Side-chain preferences of a nanobody designed against Arp2/3 complex subunit 3

The target was subunit 3 of the Dictyostelium discoideum actin-related protein 2/3 complex, the assembly that nucleates branched actin filaments.

Target sequence: MVYHSQFNDESAGFRLVGNVPILPLKTTHKGPAPKGDANSVDIIDEALDLFKANILFRNFEVQGNGDRVLIYLTLYITKCLLKIAPMNKADAEKALFLIAQEQFSIPGESAFPLGGLVTVPNTRDAADTLRQYFTQLRLELGVRLCQRVYAVDPSKANKWWICFSKRKFLNKAL

Starting nanobody (VHH) sequence: EVQLVESGGGLVQPGGSLRLSCAASGFTVSEHPTAWYRQAPGKGRELVAGIFNDGMILYADSVKGRFTISRDNAKNTLYLQMNSLRPEDTAVYYCAAFVPDEEEFTGIDHWGQGTLVTVSS

The site comprised two largely helical stretches of the target, one bearing Ala53, Leu56 and Phe57 and the other Trp160, Ile162, Cys163 and Phe164, together with Tyr3 and several basic residues. Numbering runs sequentially along each chain rather than by an antibody scheme. All structures and binding effects described here were computed, not measured. Each variant was compared with the parent sequence, the best design up to that point.

(1) In our computational screen, E31D+F52L+F105L was predicted to leave binding about unchanged, and was not kept. In CDR2, Leu52 still met target Lys52 and Ala53 but lacked the ring's contacts with Leu56 and Phe57. In CDR3, Leu105 retained target Ile162 but lost Ala85 and Pro86, while CDR1 position 31 stayed peripheral. The binder shifted, gaining contacts with target Tyr3 and Arg58 that may have offset these losses.

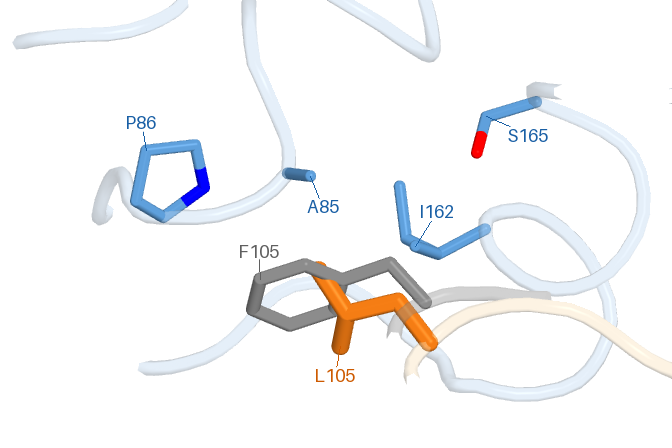
F105L is shown with target Ala85, Pro86, Ile162 and Ser165, with the old side chain in gray, the new in orange and target residues in blue. Throughout, dashed lines are the polar contacts of just the one model drawn; the text follows the consensus of the predictions, so the two can differ.

(2) Modeling suggested that, upon T34M+N53D+L58N, the binder lost much of its affinity, and no reliable complex emerged. In the parent sequence, Thr34 and Asn53 only grazed the target, whereas Leu58 of CDR2 lay against target Tyr3, Ala53 and Phe57. A polar amide probably suited that hydrophobic patch poorly, although the edits were not separated.

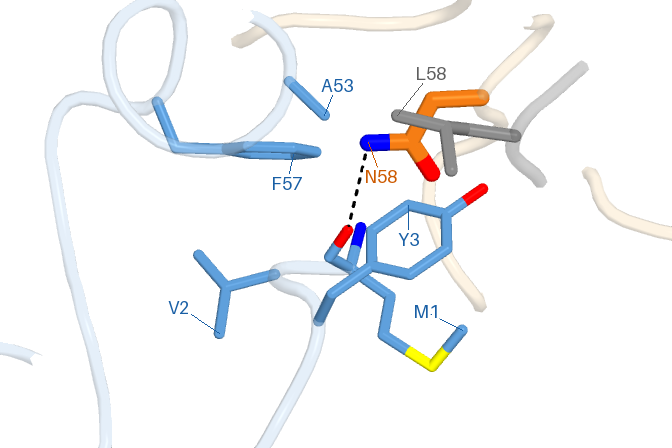
L58N is shown with target Tyr3, Ala53 and Phe57.

(3) Consider next E102Q. It made little difference to predicted binding, and the parent sequence stood. Glu102 in CDR3 had formed salt bridges with target Lys156 and Lys159, which the neutral glutamine scarcely reached. Either those charge pairs contributed little, or new hydrogen bonds from binder Asp61 and Thr106 compensated.

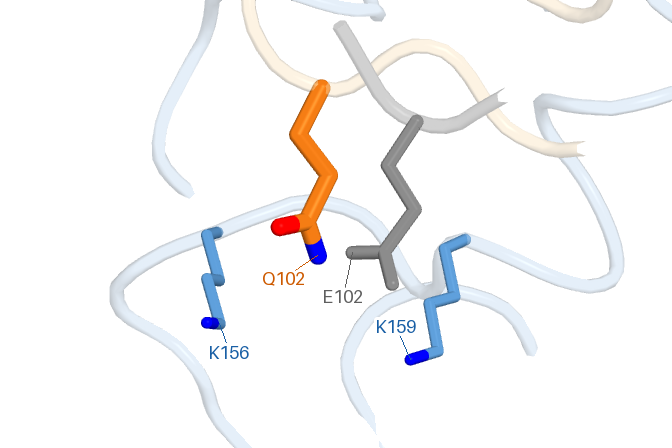
E102Q is shown with target Lys156 and Lys159.

(4) In our screen, T34F+F52Y+F105V was predicted to weaken binding severely. The edits enlarged a marginal CDR1 residue, added a hydroxyl to the ring facing target Leu56 and Phe57, and shortened the side chain that had reached target Ala85, Pro86 and Ile162. Burying an unpaired hydroxyl can be costly, but without a dependable structure the cause remained open.

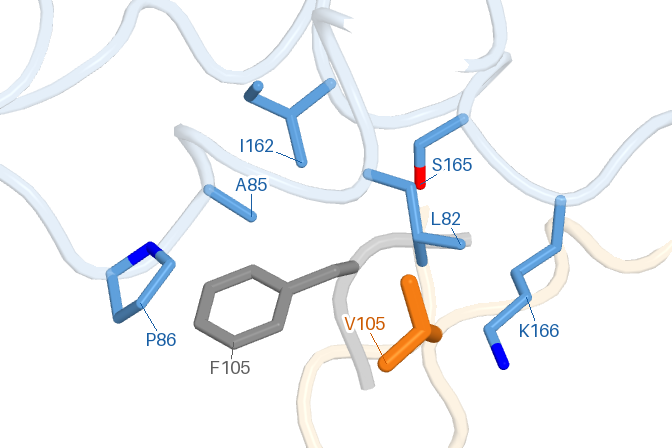
F105V is shown with target Ala85, Pro86, Ile162 and Ser165.

(5) Modeling suggested that, upon E31D+P33A+T106V, the binder's affinity fell steeply, and it could no longer be placed with confidence. Binder Glu31 and Thr106 had made only glancing contacts, but Pro33 of CDR1 had rested on target Leu56 and Trp160. Losing proline's packing and backbone restraint was a plausible, though unisolated, cause.

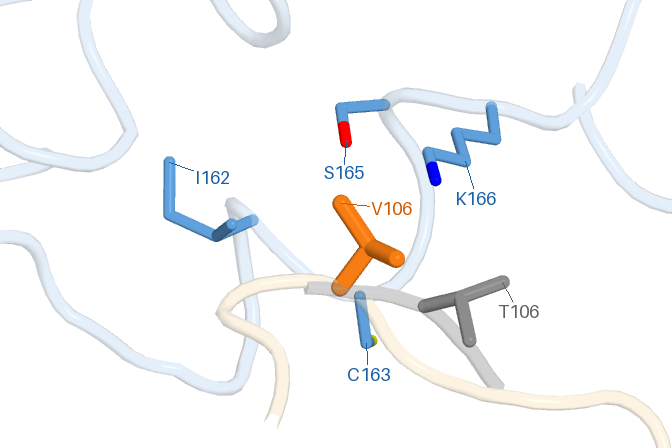
T106V is shown with target Ile162, Cys163, Ser165 and Lys166.

(6) We turn to L58V+F105L+G107L. It improved predicted binding and became the parent sequence. Gly107 in CDR3 had offered only a backbone hydrogen bond to target Cys163; leucine instead packed against Cys163, Phe164 and Arg167, and its backbone bonded to that arginine. Binder Val58 kept target Tyr3 and Phe57 while exchanging Ala53 for Val2, and binder Leu105 left the Ala85 patch for target Cys163. The added nonpolar surface at 107 offered a likely explanation, but the whole binder moved and no edit could be credited alone.

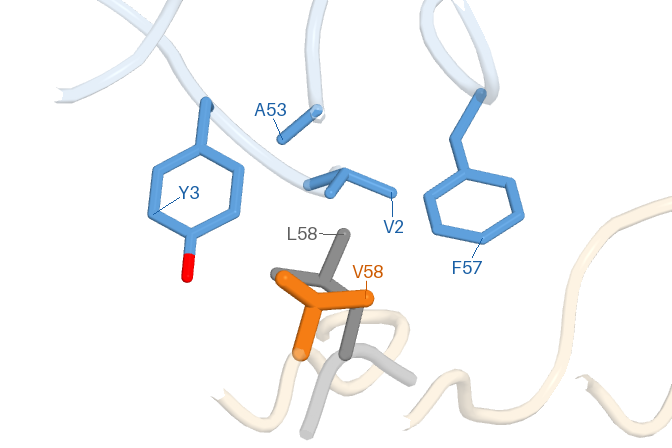
L58V is shown with target Val2, Tyr3, Ala53 and Phe57.

(7) In our screen, F52D+I57F+V58W was predicted to weaken binding. Binder Trp58 gained contact with target Met1, and position 57 kept its backbone bond to target Tyr3. Asp52, however, hardly engaged the surface that phenylalanine had covered, and binder Ala35 and Tyr37 lost target Phe57. A short, charged side chain on this largely hydrophobic patch probably outweighed the gains.

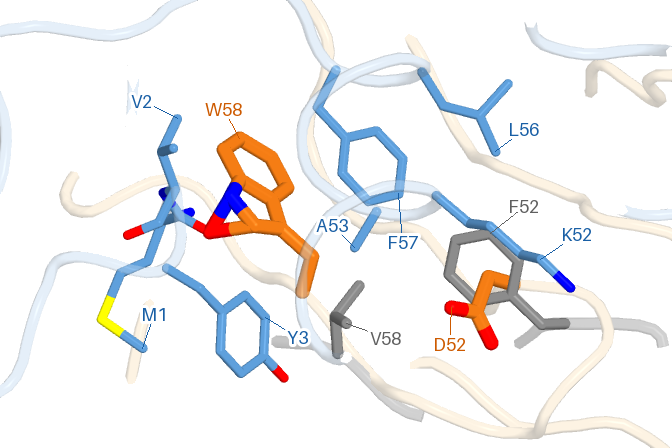
V58W and F52D are shown with target Met1, Tyr3, Lys52, Leu56 and Phe57.

(8) Modeling suggested that, upon P33I, the binder lost affinity. Isoleucine preserved the contacts with target Leu56 and Trp160 but not Phe164. Binder Ala35 also parted from target Phe57, and binder Asp54 lost its salt bridge to target Lys52. This single edit implied that proline's shape or rigidity mattered beyond its hydrophobicity.

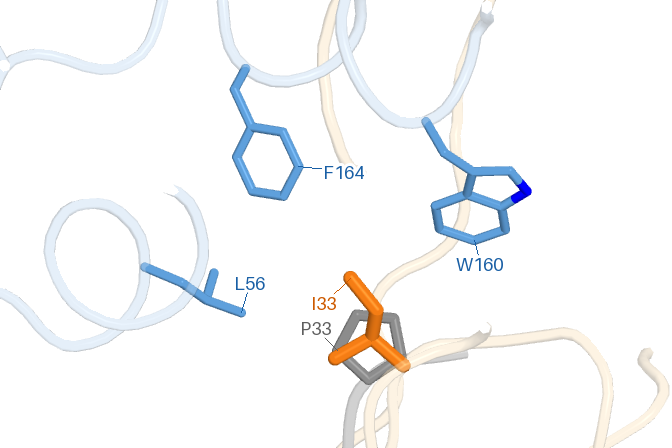
P33I is shown with target Leu56, Trp160 and Phe164.

(9) Consider now E104Y+L107M+D109W. It greatly impaired predicted binding, leaving no trustworthy model of the complex. CDR3 lost two acidic residues beside target Lys166 and Arg167, including the arginine's salt-bridge partner, Asp109, while a more flexible methionine replaced Leu107. Bulky neutral rings may have matched this basic edge poorly, though individual effects were unresolved.

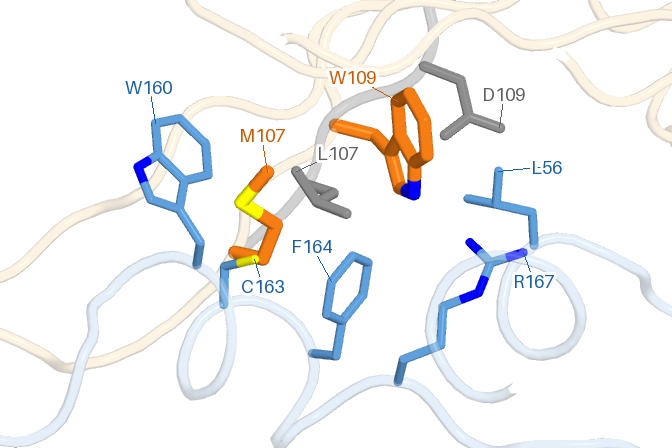
L107M and D109W are shown with target Cys163, Phe164 and Arg167.

(10) In our screen, H32N+T34M+P100L was predicted to strengthen binding slightly, and all three edits were carried forward. Leu100 in CDR3 kept proline's contacts with target Trp160 and Cys163 and also reached Lys159, which formed a salt bridge with binder Glu102. In CDR1, Asn32 largely withdrew from target Trp160, and Met34 made no persistent contact. Wider CDR3 packing may have narrowly outweighed losses elsewhere.

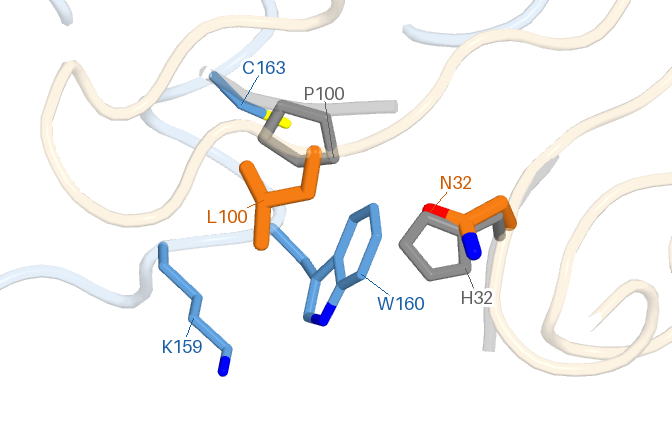
P100L and H32N are shown with target Lys159, Trp160 and Cys163.

(11) Modeling suggested that, upon L105P, the binder roughly retained its affinity, so the parent sequence stood. Proline kept target Ile162 and added Lys159, while binder Leu100 lost target Cys163. Position 105 thus appeared to tolerate different nonpolar shapes.

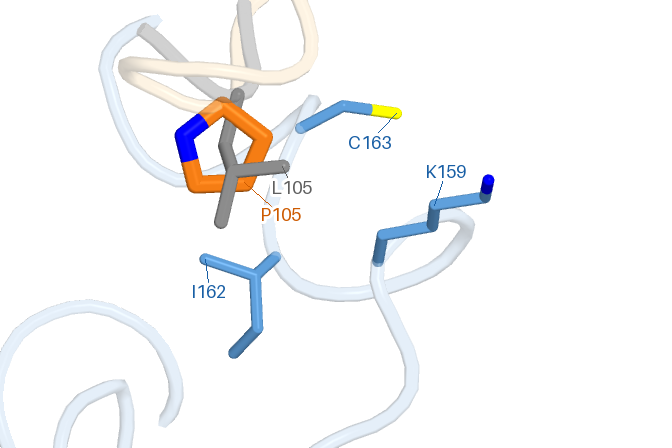
L105P is shown with target Lys159, Ile162 and Cys163.

(12) We next take L105F+T106M+L107W. It hurt predicted binding, although each enlarged CDR3 residue made additional contacts, with Trp107 extending to target Leu56. Elsewhere, binder Phe52 lost target Lys52 and Ala53, binder Leu100 lost target Lys159, and framework Glu46 approached the like-charged target Glu61. The extra bulk seemed to unsettle the rest of the interface.

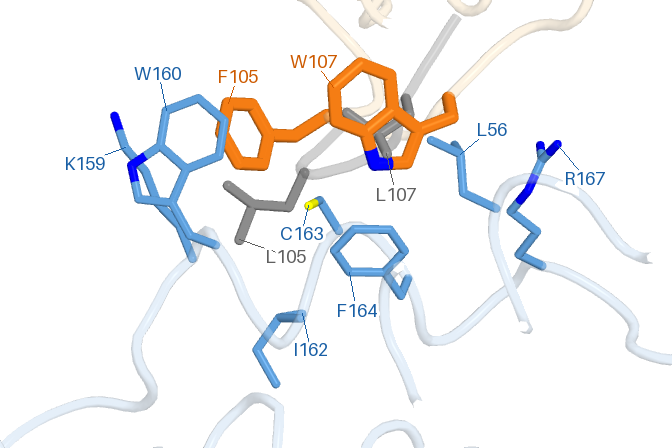
L107W and L105F are shown with target Leu56, Lys159, Trp160, Cys163, Phe164 and Arg167.

(13) In our screen, F52L was predicted to strengthen binding, and it entered the parent sequence. Leucine held target Lys52, Ala53 and Phe57 but gave up Leu56, so the contacts alone did not explain the gain; a smaller hydrophobic group may have fitted more easily. In variant 1, the accompanying edits or the different parent sequence could have masked this benefit.

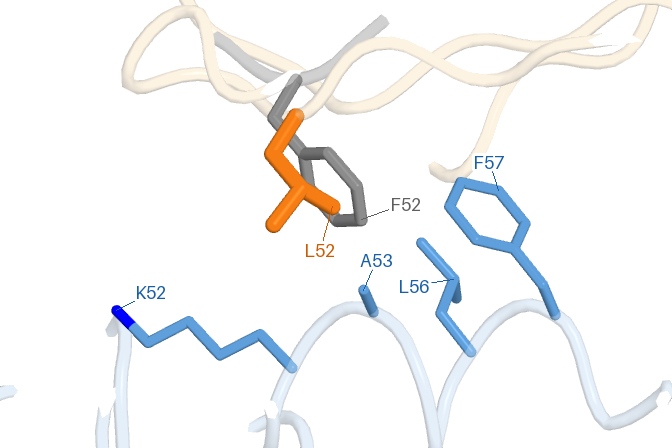
F52L is shown with target Lys52, Ala53, Leu56 and Phe57.

(14) Modeling suggested that, upon N32H+D54P+D109E, the binder kept about the same affinity, and the edits were not adopted. His32 regained target Trp160, Pro54 made no lasting contact, and the longer Glu109 paired with both target Arg58 and Arg167. These gains may have been cancelled as binder Asn53 left Trp160 and Leu107 lost its backbone bond to Arg167.

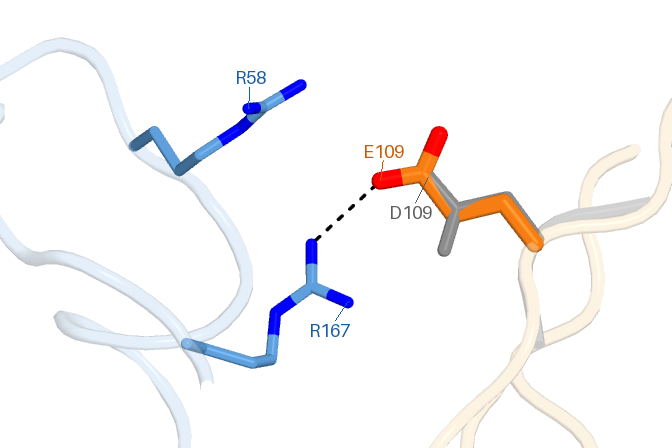
D109E is shown with target Arg58 and Arg167.

The best design was variant 13, carrying H32N+T34M+F52L+L58V+P100L+F105L+G107L. Its interface was modeled with confidence, and its predicted binding was far better than that of the starting nanobody.

Final sequence: EVQLVESGGGLVQPGGSLRLSCAASGFTVSENPMAWYRQAPGKGRELVAGILNDGMIVYADSVKGRFTISRDNAKNTLYLQMNSLRPEDTAVYYCAAFVLDEEELTLIDHWGQGTLVTVSS

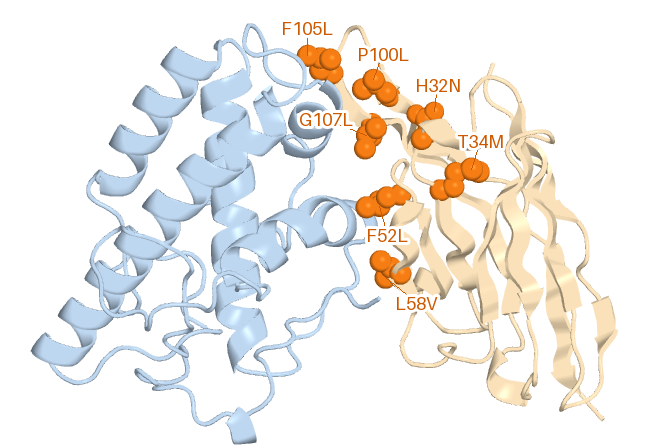
The final complex is shown with the target in pale blue, the binder in pale orange and side chains that differ from the start as orange spheres.

Overall, the predictions favored medium-sized hydrophobic side chains against both helical stretches. On the first, binder Leu52, Ala35 and Leu47 covered target Phe57, while binder Pro33 and Phe98 met target Leu56; nearby, binder Val58 rested on target Tyr3. On the second, binder Leu100 and Leu107 spanned target Lys159, Trp160, Cys163 and Phe164. Single edits supported leucine at 52 and proline at 33, whereas the choices at 58, 100 and 107 rested on combined edits. At the basic rim, either acidic residue at binder position 109 paired with target Arg167, while the charge at 102 and the exact shape at 105 appeared less important. The predictions argued against replacing Pro33 and, with less certain attribution, against polar groups at 52 or 58 and bulky aromatics at 107 or 109.